Designing a minibinder against a Campylobacterales thioesterase

Target, a thioesterase from Campylobacterales: MDLNALKHKLHTQIPLTKFMQIDVKNIEDNCLITTAPLKPNINDKLTGFAGSLSTLVTISAWSACYLNVIKLGFKEDCMIAVIKSDTAYRAPVTKELYCKTILPSKEQLQTLKRKLQEKKSASIRIKSQLLQDDKVCVDFEGIYVIKI

Starting binder: NRAERFDEMVELMKAHAGDDDDDDDDDYSDFPYRITVDLVFTRSDGEQVTQTNTFYAKDEDTAEDALLFVALLQEALQ

Modelled complex:
Amino acid sequence: MDLNALKHKLHTQIPLTKFMQIDVKNIEDNCLITTAPLKPNINDKLTGFAGSLSTLVTISAWSACYLNVIKLGFKEDCMIAVIKSDTAYRAPVTKELYCKTILPSKEQLQTLKRKLQEKKSASIRIKSQLLQDDKVCVDFEGIYVIKI
Amino acid sequence: NRAERFDEMVELMKAHAGDDDDDDDDDYSDFPYRITVDLVFTRSDGEQVTQTNTFYAKDEDTAEDALLFVALLQEALQ
């Protein structure tokens, strides 16, 4: 999977992600790493704007969902939507926005593949965290639904 | 076309609306500020689904920041 291609897809299809300068950095320890600089994403108190923080964690979870669909061998034209999300702002972000998204386990991927093959749609829970100096600044959880 | 894609999205969301898993490790009961946003998506034939997005904040400044975001979304949807 080419993460630069995913970055290009995001920036092209959702121009806001380009304005925020969202970057798809790498996959490390079964986590997707995404970032954005603070400067275009600040509020009037010079911390991370809640909307930018929410957008980064939401898009990162969407990206993790998309990457898994592609990894399982399904087409890029799948439909991915959100039915529920929870965003908890635990601490202000005062540096680079740094997001970790937990990718599904091998067992979760097998379950997802089976459901998509049998019923052409499935849901999955994805969790993302925005981190600064080993502190969790934002907790995110979303229920994503996929149709192939 | 765009109308067909929207109707497909609503149908997908409705088919899985009951898939909410409320067994998670995070407890948000200690957050004094909670903002729940329900977005109702209506198909061309009148079928509806609700997307629920909840934002939790520990202080007033962060809650106001989140409320500004929600207000901007409402303006964009008009």
């Amino acid at each position: 999977m080419d993460l630069n291609a995913l970055k290009h897809k995001l920036h092209t299809q959702i121009p806001l992600t380009k304005f925020m300068q969202i970057d798809v950095k790498n996959i490390e320890d079964n986590c997707l790493i995404t970032t954005a600089p603070l400067k275009p994403n600040i509020n009037d108190k010079l911390t991370g704007f809640a909307g930018s923080l929410s957008t980064l964690v939401t898009i990162s979870a969407w990206s993790a969902c998309y990457l898994n669909v592609i990894k399982l061998g399904f087409k890029e034209d799948c439909m991915i939507a959100v039915i529920k999300s929870d965003t908890a702002y635990r601490a202000p972000v005062t540096k680079e926005l740094y997001c970790k998204t937990i990718l599904p386990s091998k067992e979760q991927l097998q379950t997802l593949k089976r459901k998509l093959q049998e019923k052409k749609s499935a849901s999955i829970r994805i969790k993302s965290q925005l981190l600064q100096d080993d502190k969790v600044c934002v907790d995110f959880e979303g229920i994503y639904v996929i149709k192939i | 076309n765009r109308a067909e894609r929207f109707d497909e999205m609503v149908e997908l969301m409705k088919a899985h609306a009951g898939d909410d898993d409320d067994d998670d490790d995070d407890d948000y009961s200690d957050f004094p500020y909670r903002i729940t946003v329900d977005l109702v998506f209506t198909r061309s034939d009148g079928e509806q689904v609700t997307q629920t997005n909840t934002f939790y904040a520990k202080d007033e400044d962060t809650a106001e920041d989140a409320l500004l975001f929600v207000a901007l979304l409402q303006e964009a949807l008009q």

All structures and binding effects described here are predicted by a model, not measured in a laboratory.

1. Problem: Binder asparagine 53 changes to leucine, leucine 68 to isoleucine and leucine 72 to methionine. Asn53, on strand 2, hydrogen-bonds to target Ser85; on helix 2, Leu68 rests against target Phe49 and Leu72 grazes it. What follows? Solution: The calculation is indifferent, so the start remains the working design. The Phe49 contacts persist, while the Ser85 bond disappears and so seems dispensable.

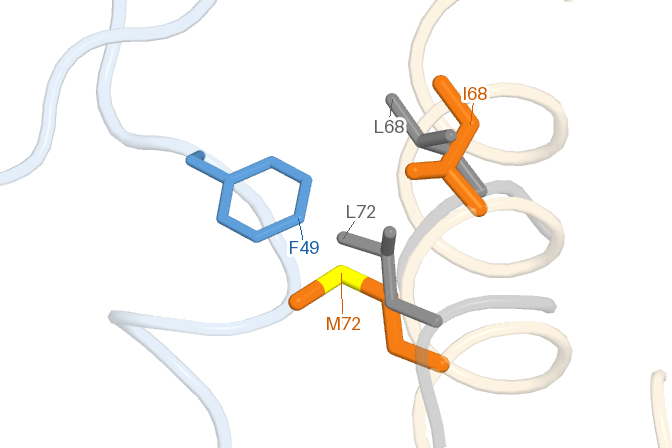
Leucine 68 to isoleucine and leucine 72 to methionine beside target Phe49, with old side chains gray, new ones orange and target residues blue. These views use one predicted model apiece and draw its polar contacts as dashes; the discussion ignores those that don't recur across predictions.

2. Problem: Binder Leu12, on helix 1, lies against target Met79, Val145, Ile146 and Lys147; helix 2's Asp61 and Phe69 meet target Lys45 and Gly51, respectively. What comes of changing leucine 12 to lysine, aspartate 61 to tryptophan and phenylalanine 69 to threonine? Solution: The calculation strongly disfavors this mutant. No reliable binding arrangement emerges. Losing two hydrophobic side chains may be responsible, but no change is isolated.

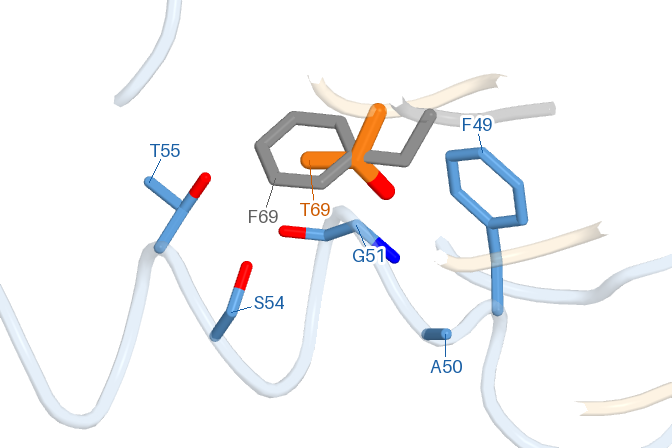
Phenylalanine 69 to threonine near target Phe49, Gly51 and Ser54.

3. Problem: Binder Gln51, on strand 2, touches target Val82 and Ile83 and hydrogen-bonds to the Val82 backbone; binder Phe69 covers target Gly51. How do glutamine 51 to methionine and phenylalanine 69 to glutamine fare? Solution: They are disfavored. Both keep their packing, and Gln69 bonds to target Ser54 and Tyr89, which apparently cannot repay the lost Val82 bond and aromatic ring.

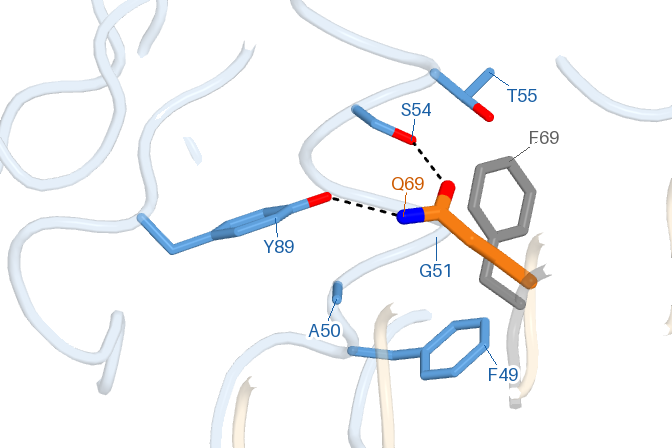
Phenylalanine 69 to glutamine near target Gly51, Ser54 and Tyr89.

4. Problem: Binder loop residues Phe31 and Lys58 touch target Arg90, Phe31 also reaching Ala88. Binder Tyr56, on strand 2, lies over target Asp86 and Ala88. What if phenylalanine 31 changes to proline, tyrosine 56 to glutamine and lysine 58 to leucine? Solution: The mutant is disfavored. Gln56 keeps its backbone pairing and bonds to Asp86, but Pro31 and Leu58 only skim the target, and binder Tyr28 leaves Ala88. Thinner packing here probably outweighs contacts gained elsewhere.

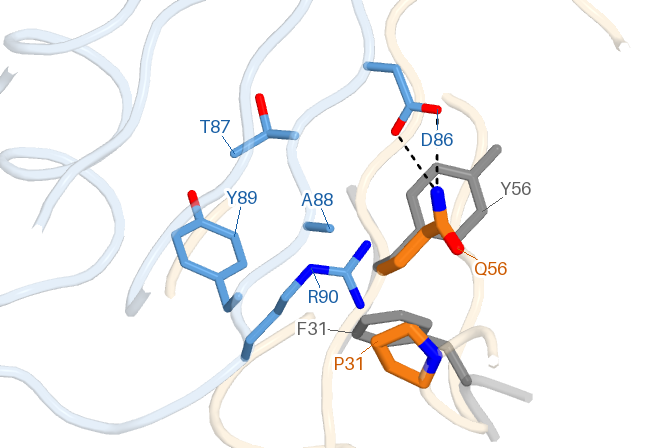
Tyrosine 56 to glutamine and phenylalanine 31 to proline along target Asp86 through Arg90.

5. Problem: Binder Met13, on helix 1, contacts target Ala81 and Ile83; loop residue Asp19 hydrogen-bonds to target Ser123; binder Phe31 meets target Ala88 and Arg90. What about methionine 13 to histidine, aspartate 19 to alanine and phenylalanine 31 to tyrosine? Solution: The calculation disfavors them. Tyr31 retains both partners, but His13 loses Ala81, and the bonds to target Ser123 and Val82 vanish, plausibly explaining the decline.

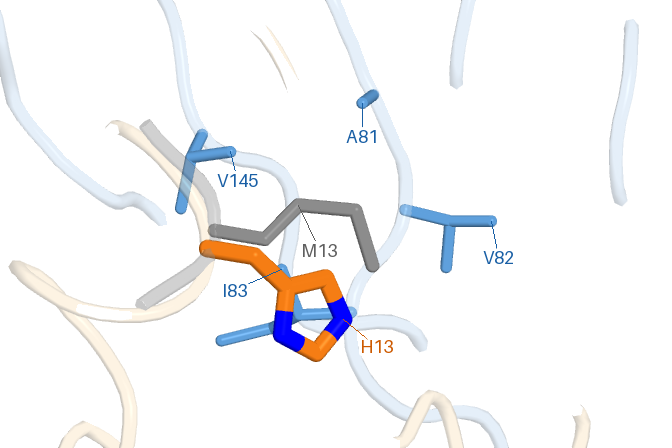
Methionine 13 to histidine near target Ala81 and Ile83.

6. Problem: Binder His16, on helix 1, bonds to target Ser121 and touches Ala122 and Val145. In the binder's loop, Asp21 has no steady partner and Asp26 lies near like-charged target Glu141. How do histidine 16 to serine, aspartate 21 to glutamate and aspartate 26 to lysine compare? Solution: They are disfavored. Little Ser16 scarcely reaches the target, and binder Met13 and Asp20 lose contacts, likely outweighing any relief of repulsion.

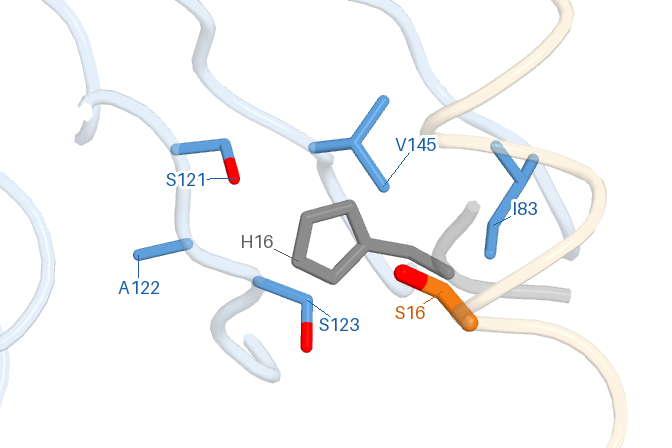
Histidine 16 to serine near target Ser121, Ala122 and Val145.

7. Problem: On binder strand 2, Phe55 lies against target Thr87 and Tyr89, and Tyr56 against target Asp86 and Ala88. What results from phenylalanine 55 to alanine and tyrosine 56 to phenylalanine? Solution: The calculation shows no real preference. Ala55 makes little contact, while Phe56 preserves packing and backbone bonds, suggesting that strand pairing matters more than ring 55 or hydroxyl 56.

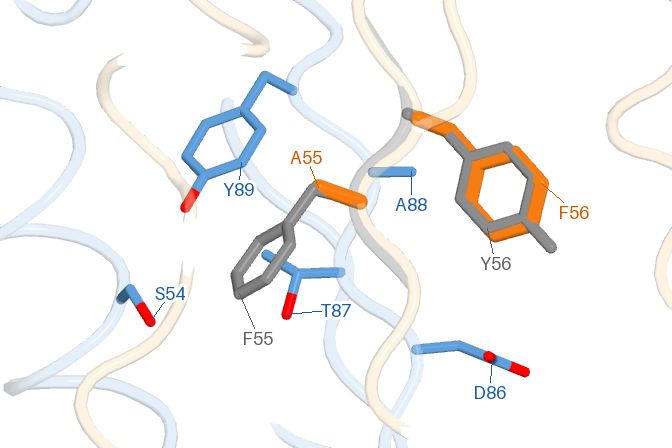
Tyrosine 56 to phenylalanine and phenylalanine 55 to alanine along target Asp86 through Tyr89.

8. Problem: On binder helix 2, Asp61 touches target Lys45, and Ala66 brushes target Ala50 and Tyr89. What do aspartate 61 to serine and alanine 66 to methionine do? Solution: The mutant is neither favored nor disfavored. Ser61 still meets Lys45, and Met66 settles against Ala50 and Tyr89. The contacts leave unexplained why this extra packing earns nothing.

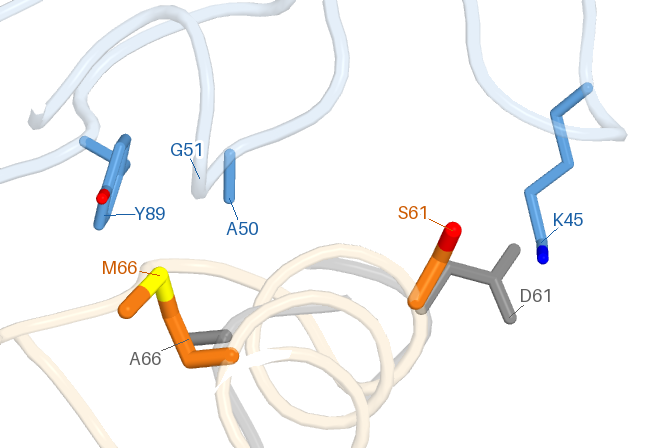
Alanine 66 to methionine and aspartate 61 to serine near target Lys45, Ala50 and Tyr89.

9. Problem: Binder Glu8, on helix 1, leans on target Met79, and loop residue Asp20 forms a salt bridge with target Lys84. What follows from glutamate 8 to serine and aspartate 20 to serine? Solution: Predicted binding is about level. Both serines keep touching those partners. The lost bridge seems to contribute little, as is common where water competes for charges.

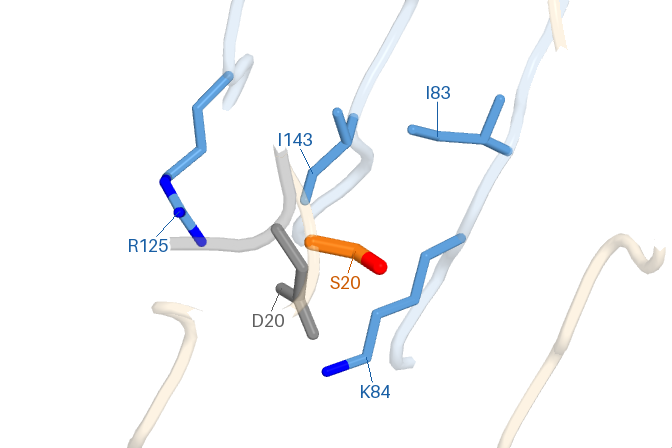
Aspartate 20 to serine near target Lys84, Arg125 and Ile143.

10. Problem: Binder Leu12 nestles among target Met79 and Val145 through Lys147, while loop residue Asp22 grazes target Arg125. How do leucine 12 to tyrosine and aspartate 22 to valine fare? Solution: The calculation disfavors the pair. Val22 stays peripheral, Tyr12 rests only on target Ser121 and Lys147, and binder Met9 loses Met79. The ring may be too bulky for leucine's niche.

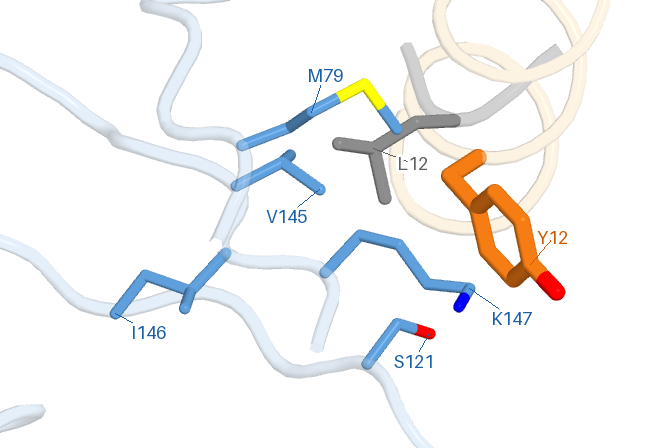
Leucine 12 to tyrosine near target Met79, Ser121, Val145 and Lys147.

11. Problem: Binder Asn53 bonds to target Ser85, and binder Leu72 skims target Phe49. What happens with just asparagine 53 to leucine and leucine 72 to methionine? Solution: The calculation finds a near tie. Leu53 cannot form the side-chain bond and Met72 has no steady partner, so neither original contact appears essential.

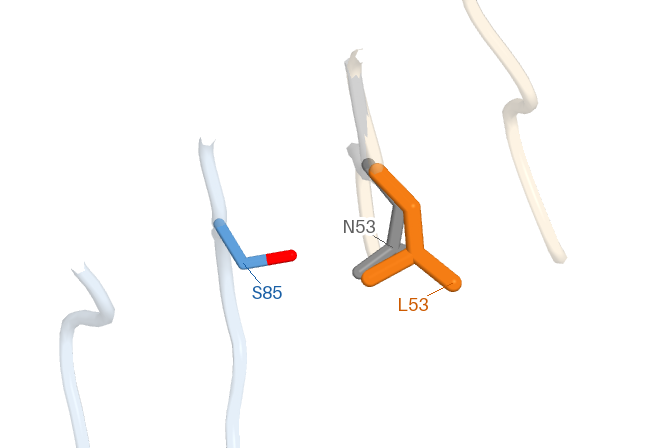
Asparagine 53 to leucine beside target Ser85.

12. Problem: Binder Glu8 and Asp61 touch target Met79 and Lys45, respectively. What about glutamate 8 to phenylalanine and aspartate 61 to threonine? Solution: This mutant is disfavored, leaving the starting sequence as the working design. Thr61 keeps its contact, but Phe8 hardly meets Met79. The ring may fit poorly, or branched threonine may strain helix 2.

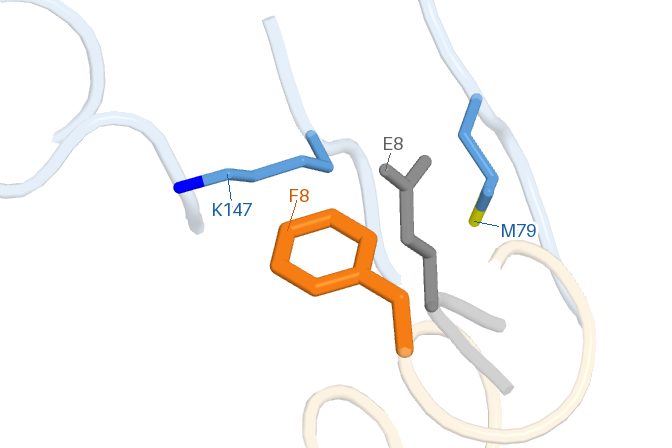
Glutamate 8 to phenylalanine near target Met79 and Lys147.

13. Problem: Binder loop residue Asp24 brushes target Arg125, Lys127 and Glu141; binder Ala66 just reaches target Ala50 and Tyr89. What comes of aspartate 24 to serine and alanine 66 to valine? Solution: The calculation favors this mutant, which becomes the working design. Val66 presses against Tyr89, and Ser24 stays lightly in touch with Arg125 and Glu141. Removing an acid near Glu141 may help, as may valine's compact shape, although added packing brought no gain in the Met66 mutant.

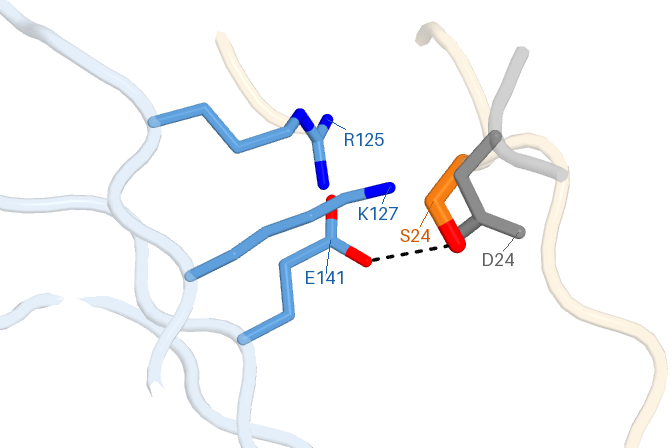
Aspartate 24 to serine near target Arg125, Lys127 and Glu141.

14. Problem: Binder Glu8 rests on target Met79, and binder Asp22 grazes target Arg125. How do glutamate 8 to valine and aspartate 22 to leucine compare with the working design? Solution: They are heavily disfavored. The model cannot place the binder reliably, so contacts offer no explanation. Mutants 10 and 12 also put hydrophobic residues at these positions, suggesting that one or both prefer polar ones.

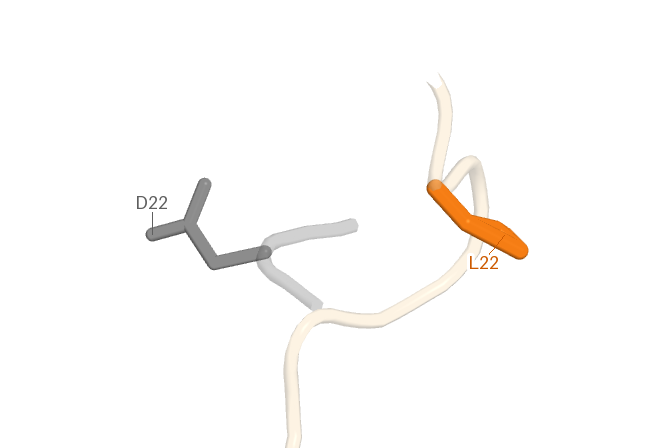
Aspartate 22 to leucine, overlaid on the working design's pose.

15. Problem: Binder Glu8 touches target Met79, while binder Asp26 and Lys58 sit near like charges, target Glu141 and Arg90. What if glutamate 8 changes to aspartate, aspartate 26 to alanine and lysine 58 to leucine? Solution: The mutant is favored, and all three changes carry forward. Asp8 keeps Met79, Ala26 skims Glu141 and Leu58 lies against Arg90. Easing two repulsions is the likely benefit. Leu58 also appeared in disfavored mutant 4, so its companions seem to matter.

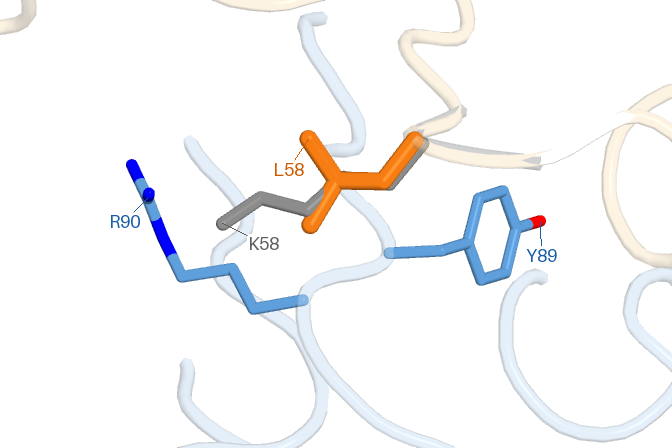
Lysine 58 to leucine beside target Tyr89 and Arg90.

16. Problem: In the working design's loop, Asp20 now rests on target Ile143, and Asp21 brushes target Arg125 and Ile143. What results from aspartate 20 to asparagine and aspartate 21 to alanine? Solution: Favored by the calculation, both changes are kept. Ala21 stays peripheral, while Asn20 retains Ile143 and hydrogen-bonds to target Ser123 and, through backbone, to Arg125. These bonds, or less crowding of negative charge, may settle the loop.

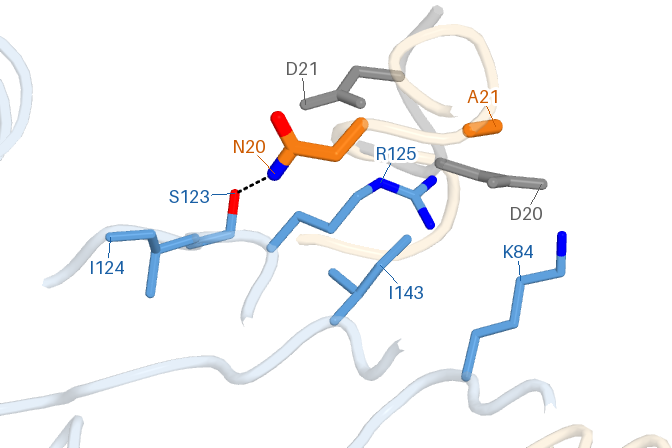
Aspartate 20 to asparagine and aspartate 21 to alanine near target Ser123, Arg125 and Ile143.

Mutant 16 is the best design overall, strongly favored over the start by the calculation, and carries Asp8, Asn20, Ala21, Ser24, Ala26, Leu58 and Val66: NRAERFDDMVELMKAHAGDNADDSDADYSDFPYRITVDLVFTRSDGEQVTQTNTFYALDEDTAEDVLLFVALLQEALQ

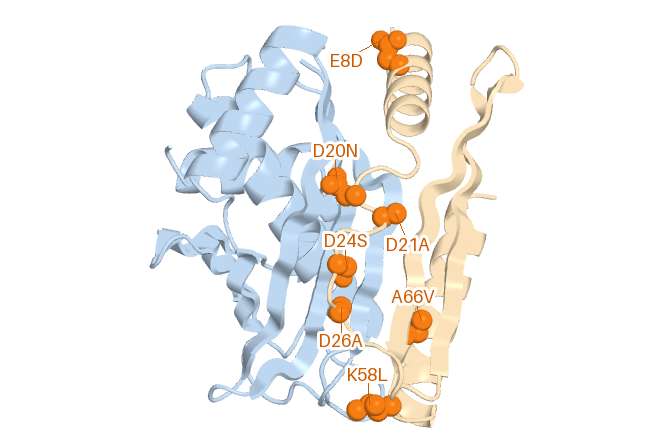
The final complex, with the target pale blue, the binder pale orange and changed side chains as orange spheres.

The predictions favor a binder whose residues 52, 54 and 56 pair backbone to backbone with the target strand from Ile83 to Tyr89. On binder helix 1, they favor hydrophobic Met9, Leu12 and Met13 over target Met79, Ala81, Ile83 and Val145, with binder His16 bonding to target Ser121. Binder rings at 31 and 56 cover target Ala88. Helix 2 supplies Asp65 to bond with target Asn43 and Ala50, and hydrophobic residues at 66, 68 and 69 for target Tyr89, Phe49 and Gly51.

Around this core, the predictions favor a less acidic binder loop, with neutral hydrogen-bonding residues at 20 and 24, and uncharged residues at 26 and 58. They disfavor mutants with lysine or tyrosine at 12, serine at 16, polar residues at 69, or hydrophobic ones at 8 and 22. Because every mutant combines changes, these preferences for single positions remain inferences.